# Designing a Minibinder for Chloroplast Ribosomal Protein L18

The target is ribosomal protein L18 from the chloroplast of the green alga *Micromonas*; the stretch used here may be one domain of it. Proteins of the L18 family belong to the large ribosomal subunit, where they bind 5S ribosomal RNA. Every structure and every binding effect described below is computed, and none has been measured in a laboratory.

Target sequence: MSASVKTIGRGEQLHHLLVFFSNRAVYAQVLRKVDSHIVAAASTTEKVLRATLTNLGNEDAAASVGRVVAERSIAAGIHVVHFNRPKGKRFHGKLRTLIDNMRDAGLPLK

The binder is a small protein of 83 residues built around three helices.

Starting binder sequence: GEDELLSAEEVLALFEEKKSEYVEVLNEALEEAGSDEDPEEIFLFIKGSVKQEMEDNNEEITKSEAMEAFREKTREIIEDIRD

The site on the target is a mixed surface. Its strands offer a greasy patch, with L18, V19, F20, Y27 and L31, and the polar Q29 lies among them. Nearby loops add N23, the positively charged R24, and I38. Toward another edge sit the acidic E46 and two more positive residues, R50 and R72.

In the starting design, the binder's helix 2 supplies most of the contacts. Helix 3 and the chain's end add others around F20, Y27 and R24. Each design below changes one or two binder residues in the running best, which at first is this starting design.

## F45→N with I77→V

F45, in helix 2 of the binder, packs against target residues L18, V19, F20, Y27 and Q29. I77, in helix 3, packs against F20 and Y27. The first mutation swaps an aromatic ring for a small polar side chain; the second trims a greasy one.

The pair is predicted to be strongly deleterious, so the running best stays as it was. The model gives no trustworthy placement for either N45 or V77, so there are no new contacts to interpret. Because the two mutations arrive together, neither can be blamed alone.

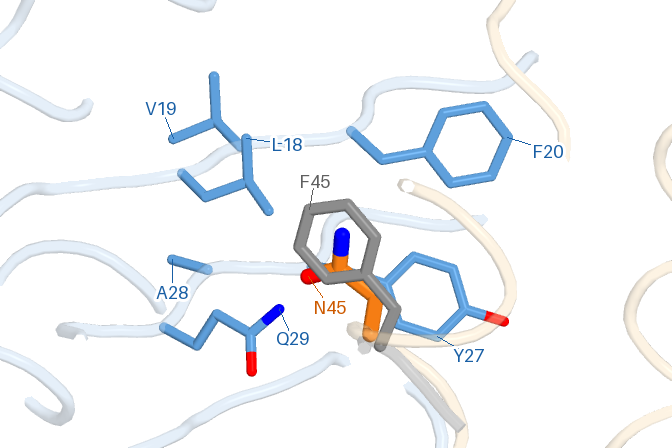
Close-up of F45→N near target residues L18, F20 and Y27, with the old side chain in gray, the new one in orange and the target's residues in blue. Throughout, dashed lines are the polar contacts of just the one model drawn; a bond that most other predictions lack is treated as absent in the text.

## S49→M

S49 is a small polar residue in helix 2 of the binder, making only slight contact with the target's Y27, S43 and T45. Methionine is longer and greasy.

This design is expected to be a weaker binder than the running best, and the mutation is dropped. Yet M49 packs against Y27 and T45, F45 now reaches A28, and D80 hydrogen-bonds to Y27. The contacts therefore don't explain the loss. One possibility is that a greasy side chain suits this partly polar spot poorly.

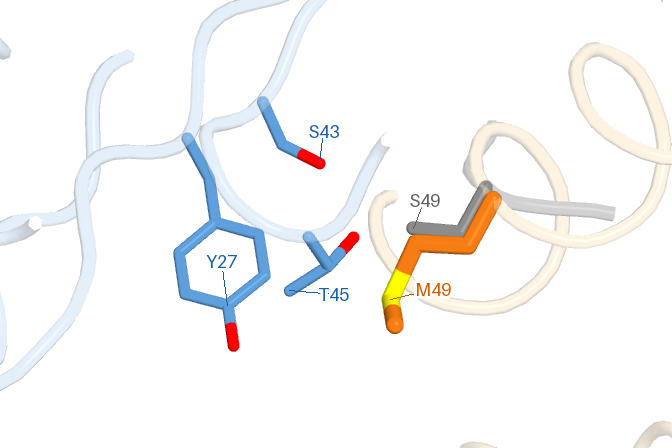
Close-up of S49→M beside target residues Y27, S43 and T45.

## E9→Q with K51→Y

E9, in the binder's helix 1, lightly touches the target's H37. K51, in helix 2, packs against I38. One mutation removes a negative charge, and the other replaces a flexible, positively charged chain with an aromatic ring.

Predicted affinity is lower, and the starting design remains the running best. Q9 keeps its faint touch on H37, but Y51 has no lasting contact with the target. Elsewhere, D56 forms a salt bridge with R72 and D80 packs against R24. The lost contact with I38 may contribute, though the pairing leaves the cause open.

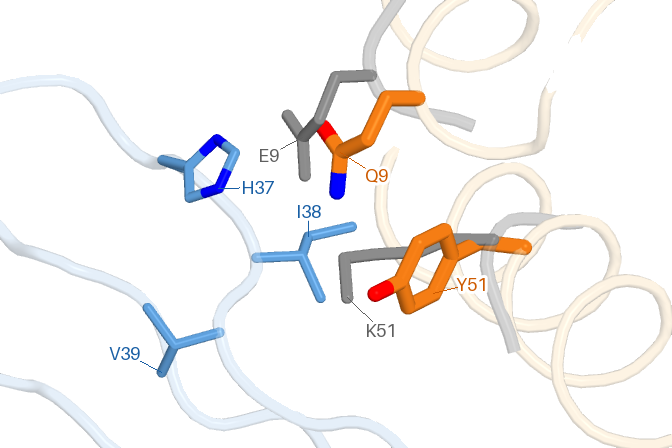
Close-up of E9→Q and K51→Y near target residues H37, I38 and V39.

## E37→V with G48→E

E37 sits in a binder loop and packs against the target's F20. G48, in helix 2, has no side chain and lies close to Q29, I38 and A41. Here the loop loses a charge while the helix gains one.

The combination is predicted to be severely harmful, so neither mutation is kept. V37 makes only slight contact with F20. E48 does pack against I38 and A41, but K47 and K51 both lose I38, and Q52 loses R72. Perhaps the larger, charged side chain at 48 crowds out its neighbors, although the change at 37 cannot be excluded.

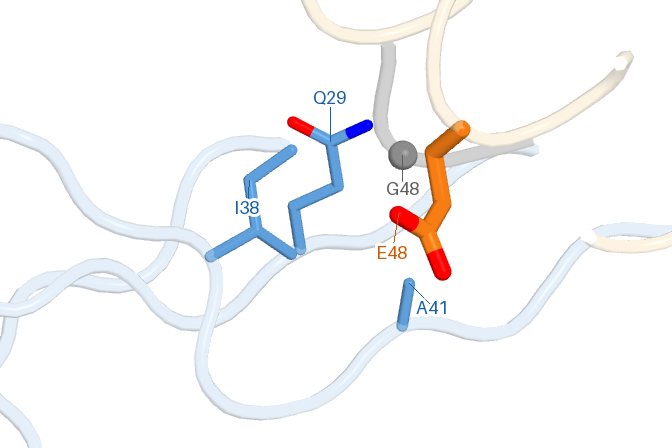
Close-up of G48→E beside target residues Q29, I38 and A41.

## L44→Y with I81→M

L44, in helix 2 of the binder, makes a hydrogen bond through its backbone to the target's Q29. I81, in helix 3, packs against F20. Both replacements are larger or longer, and tyrosine also brings a hydroxyl group.

This design is expected to be a weaker binder, and the running best doesn't change. That may surprise, because Y44 keeps the bond to Q29, packs against L31 and S36, and hydrogen-bonds to S36. M81 still packs against F20, and D80 gains a backbone hydrogen bond to N23. The contacts give no reason for the drop.

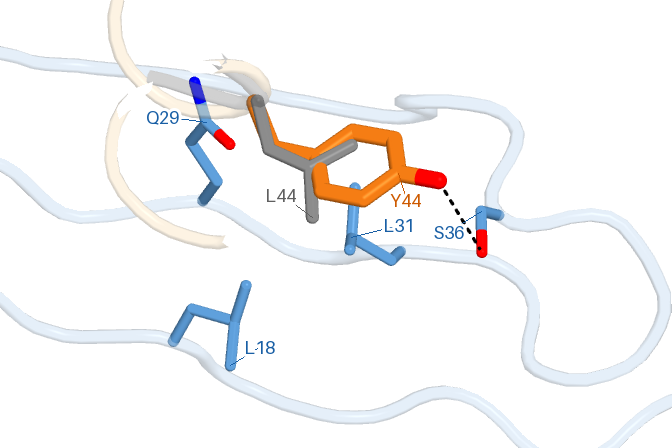
Close-up of L44→Y near target residues L18, Q29, L31 and S36.

## D80→P

D80 lies in the binder's helix 3, within light reach of the target's S22, R24, A25 and Y27. Proline has no charge and a ring that ties back to its own backbone.

The mutation is predicted to be highly deleterious, leaving the running best in place. P80 cannot be placed with any certainty in the model. A likely reason is that proline fits poorly inside a helix, so the damage may reach beyond one side chain.

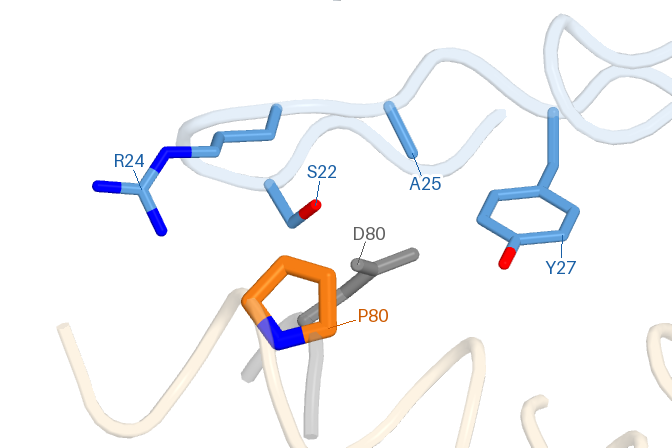
Close-up of D80→P near target residues S22, R24, A25 and Y27.

## E9→D with D83→N

E9 again has its slight contact with the target's H37. D83, at the binder's end, packs against R24, forms a salt bridge with it, and makes a backbone hydrogen bond to N23. The first mutation shortens an acidic side chain; the second removes a charge but keeps a similar size.

Together they are predicted to be neutral, and the starting design is still the one carried forward. D9 keeps the light touch on H37, while N83 has only slight contact with N23 and R24. D80 now packs against A25 and hydrogen-bonds to Y27, which may offset the lost salt bridge.

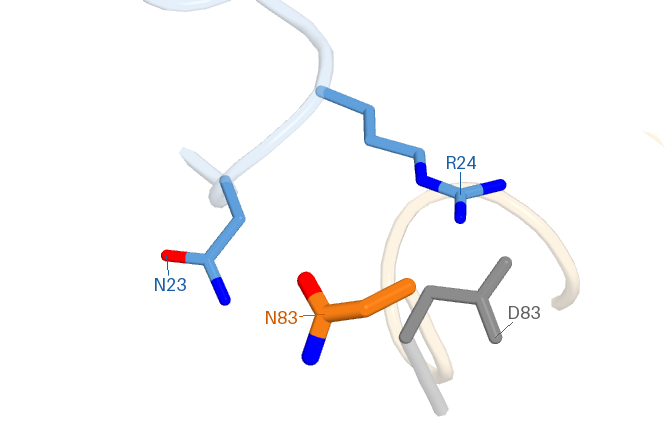
Close-up of D83→N beside target residues N23 and R24.

## E9→I

At the same helix 1 position, glutamate gives way to isoleucine, which is greasy and uncharged. The residue it replaces touches only H37 on the target, and only slightly.

The mutation is predicted to be harmful, and E9 stays in the running best. I9 has no steady contact with the target. An acidic side chain may simply suit the neighborhood of a histidine better than a greasy one, but so small a contact is thin evidence.

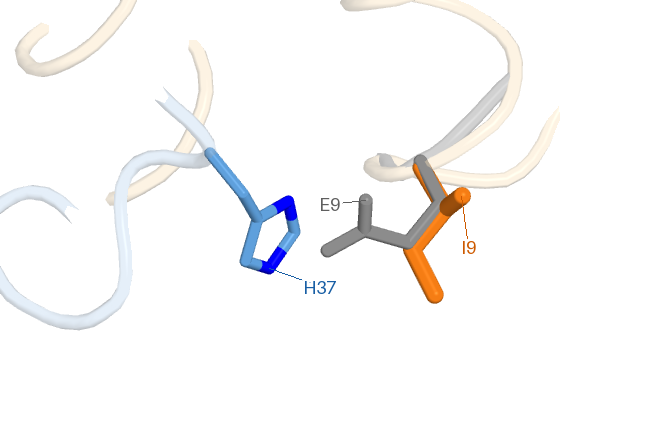
Close-up of E9→I beside target residue H37.

## D83→N

This design makes the change at the binder's end by itself. D83 has its salt bridge and packing with the target's R24, plus the backbone hydrogen bond to N23.

The mutation is predicted to be harmless but no gain, so D83 remains in the running best. N83 keeps the backbone bond to N23 and loses its contacts with R24. Elsewhere, E37 forms a salt bridge with the target's K89, which might make up for the missing charge pair.

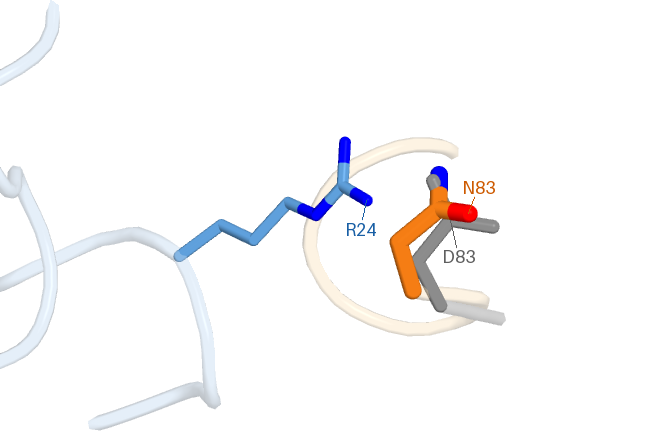
Close-up of D83→N beside target residue R24.

## S49→L

S49, with its light contacts to the target's Y27, S43 and T45, is now replaced by leucine, a branched greasy residue.

Predicted affinity is much lower, and the serine is retained. L49 packs against Y27, and D80 gains a salt bridge with R24, so the listed contacts again fail to account for the result. As with methionine, greasy bulk may be the wrong character for this position.

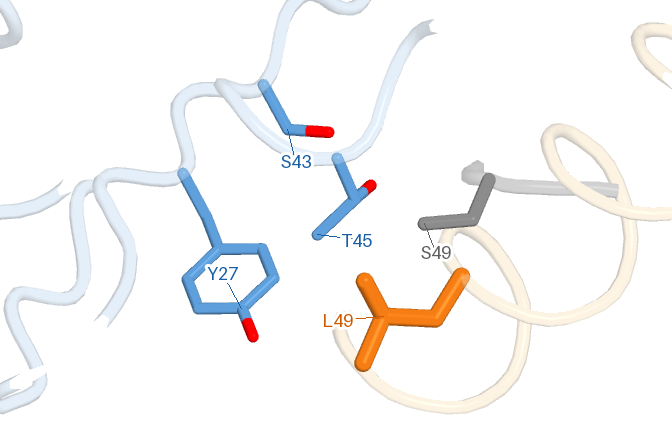
Close-up of S49→L near target residues Y27, S43 and T45.

## I42→T

I42, in the binder's helix 2, packs against the target's F20. Threonine is smaller and carries a polar hydroxyl.

This design is expected to be a far weaker binder, and the running best is unchanged. T42 has no dependable position in the model. The probable reason is the loss of greasy surface against an aromatic ring.

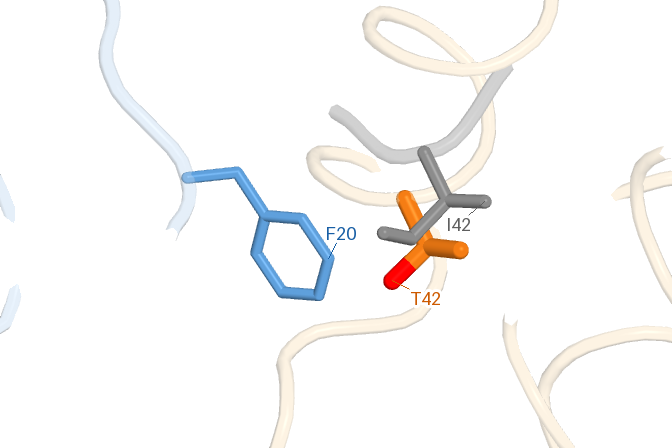
Close-up of I42→T beside target residue F20.

## F45→S

Here F45, which packs against the target's L18, V19, F20, Y27 and Q29, becomes serine, one of the smallest polar residues. Nothing else is altered.

The mutation is predicted to be neutral, and the running best keeps its phenylalanine. S45 packs only against Y27, and L44 loses its backbone bond to Q29. In return, L44 packs against L31, S49 hydrogen-bonds to T45, and Q52 hydrogen-bonds to R72. These new contacts may balance the lost aromatic surface.

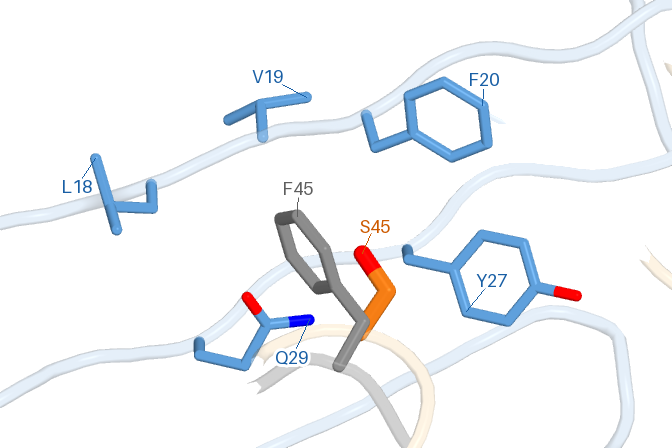
Close-up of F45→S near target residues L18, V19, F20, Y27 and Q29.

## E41→Y

E41, in helix 2 of the binder, makes only slight contact with the target's L18. Tyrosine replaces its negative charge with a large aromatic ring bearing a hydroxyl.

The mutation is predicted to be beneficial, and the design with Y41 becomes the running best. Y41 packs against L18, and its side chain hydrogen-bonds to the backbone of V19. G48 also gains a backbone hydrogen bond to Q29, while D80 packs against A25 and hydrogen-bonds to Y27. Tyrosine probably suits this spot because it offers both greasy surface and a polar group.

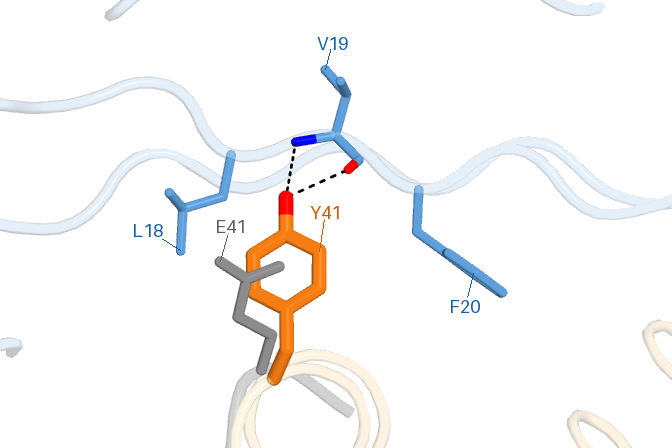
Close-up of E41→Y near target residues L18, V19 and F20.

## F45→I with I77→M

From here Y41 is part of the background. F45 packs against the target's L18, V19, F20, Y27 and Q29, and I77 against F20 and Y27. Both replacements are greasy, but position 45 loses its aromatic ring.

The pair is predicted to be strongly harmful, so the Y41 design stays the running best. I45 still packs against F20 and Y27 and gains a backbone hydrogen bond to Q29; M77 keeps both its partners. However, G48 loses its bond to Q29, and E76 loses its packing on T45 and its salt bridge with R50. Those losses may matter, but they can't be assigned to either mutation.

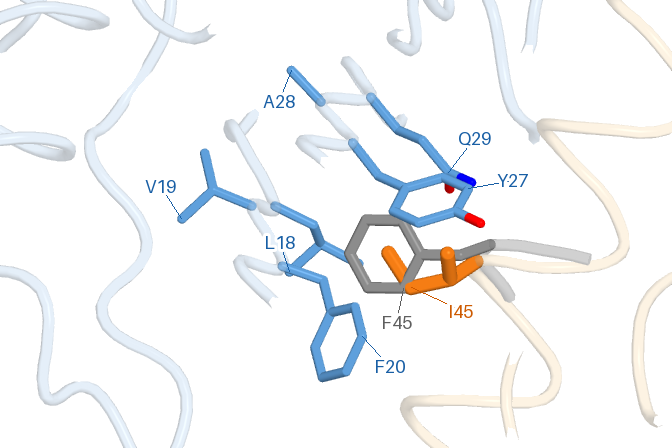
Close-up of F45→I near target residues L18, F20, Y27 and Q29.

## F45→Y with I77→V

The same two binder positions change again, with the same starting contacts. Tyrosine keeps the aromatic ring and adds a hydroxyl, while valine is slightly smaller than isoleucine.

This design is expected to be a much weaker binder, and neither mutation is carried forward. The model offers no reliable placement for Y45 or V77, so the contacts cannot say which change does the harm.

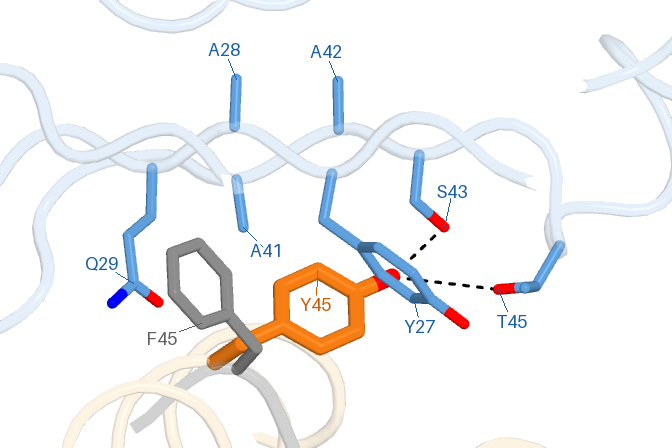
Close-up of F45→Y near target residues Y27, Q29, S43 and T45.

## E37→D with E79→A

E37, in the binder's loop, packs against the target's F20. E79, in helix 3, lightly touches R24. Aspartate keeps the charge on a shorter chain; alanine removes both charge and length.

The pair is predicted to be neutral, and the Y41 design remains the running best. D37 still packs against F20, whereas A79 has no lasting contact. So little changes at the interface that a flat result is unsurprising.

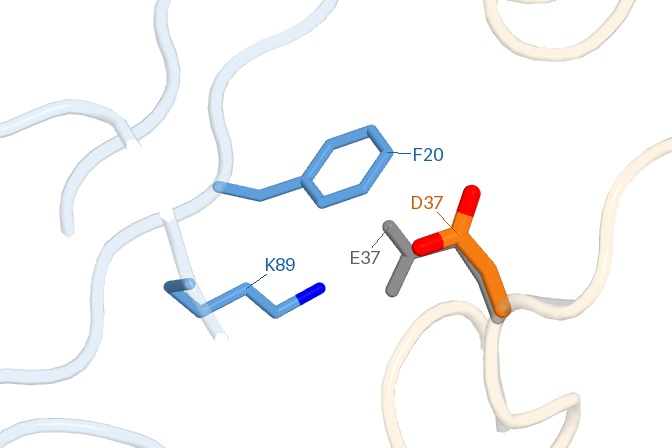
Close-up of E37→D near target residues F20 and K89.

## L44→F with K47→Y

L44 makes its backbone hydrogen bond to the target's Q29 and packs against L31. K47, one turn further along helix 2, packs against I38. Both mutations introduce aromatic rings.

Predicted affinity is far lower, so both original residues stay. F44 keeps its earlier contacts and adds S36, Y47 still packs against I38, and F45 gains a backbone bond to Q29. Against that, G48 loses its bond to Q29, and E76 loses T45 and its salt bridge with R50. The added bulk may disturb these neighbors, but the two mutations cannot be separated.

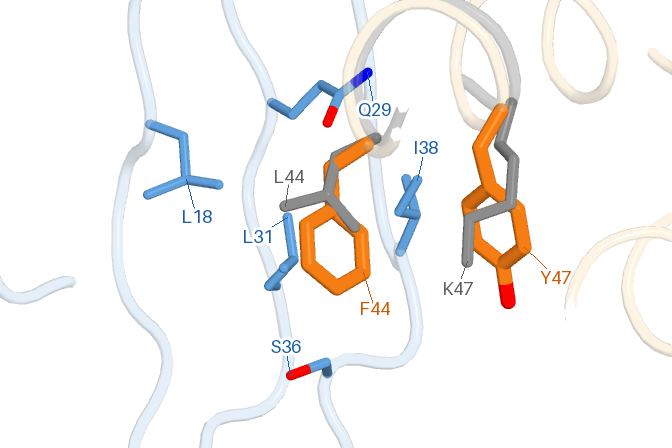
Close-up of L44→F and K47→Y near target residues Q29, L31, S36 and I38.

## D56→N with D83→N

D56, in helix 2 of the binder, sits close to the target's E46, so two negative charges face each other. D83 packs against R24 and forms a salt bridge with it. Each mutation replaces an acid with its neutral, similarly sized amide.

The pair is predicted to be beneficial, and the design with Y41, N56 and N83 becomes the running best. N56 hydrogen-bonds to E46 and R72. N83 still packs against R24 and gains a backbone bond to N23, while Q52 now packs against A41 too. Relief of the repulsion at E46 is a plausible reason, especially as D83→N was neutral by itself in the starting design. N56 was never tested without N83, however.

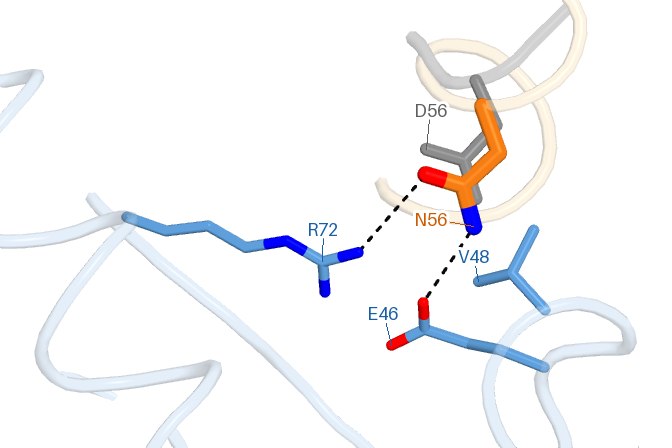
Close-up of D56→N near target residues E46, V48 and R72.

## The best design overall

The best design carries E41→Y, D56→N and D83→N, and is predicted to be a far stronger binder than the starting design.

Best binder sequence: GEDELLSAEEVLALFEEKKSEYVEVLNEALEEAGSDEDPEYIFLFIKGSVKQEMENNNEEITKSEAMEAFREKTREIIEDIRN

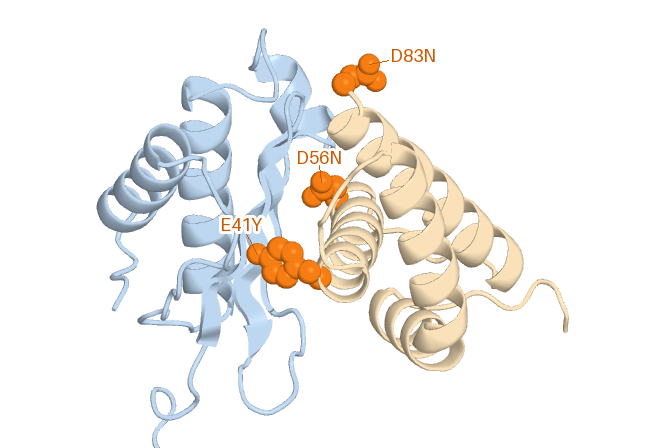
The whole complex, with the target in pale blue, the binder in pale orange, and the side chains that differ from the starting design shown as orange spheres.

## What this target wants from a binder

The predictions favor a helix 2 that presents greasy surface to the target's strands. I42 has the clearest case: it packs against F20, and threonine there is predicted to be very costly. Position 41 favors tyrosine, which can both pack against L18 and hydrogen-bond to the backbone of V19.

F45 covers the most target residues, yet serine is predicted to be tolerated there. The three harmful designs that changed F45 also changed I77, so I77 deserves caution, though it was never tested alone. L44 is likewise best left as leucine for now: both aromatic replacements appeared in losing designs, but always with a second mutation.

Charge needs matching to place. Near E46 and R72, the predictions favor a neutral side chain that can hydrogen-bond, such as N56, over an acid. At 83, beside R24, aspartate and asparagine look interchangeable. At position 9, near H37, an acid seems the safer choice, since isoleucine is predicted to be harmful and aspartate was harmless alongside D83→N. E76, which pairs with R50, was never mutated, but its contacts vanish in two of the losing designs and look worth preserving.

Finally, the predictions advise against greasy bulk at S49, where both methionine and leucine lose, and against proline at 80 in helix 3. A charged side chain at G48 is also suspect, though it was tried only together with E37→V. Several losing designs gained contacts, so a new contact alone is no promise of tighter predicted binding.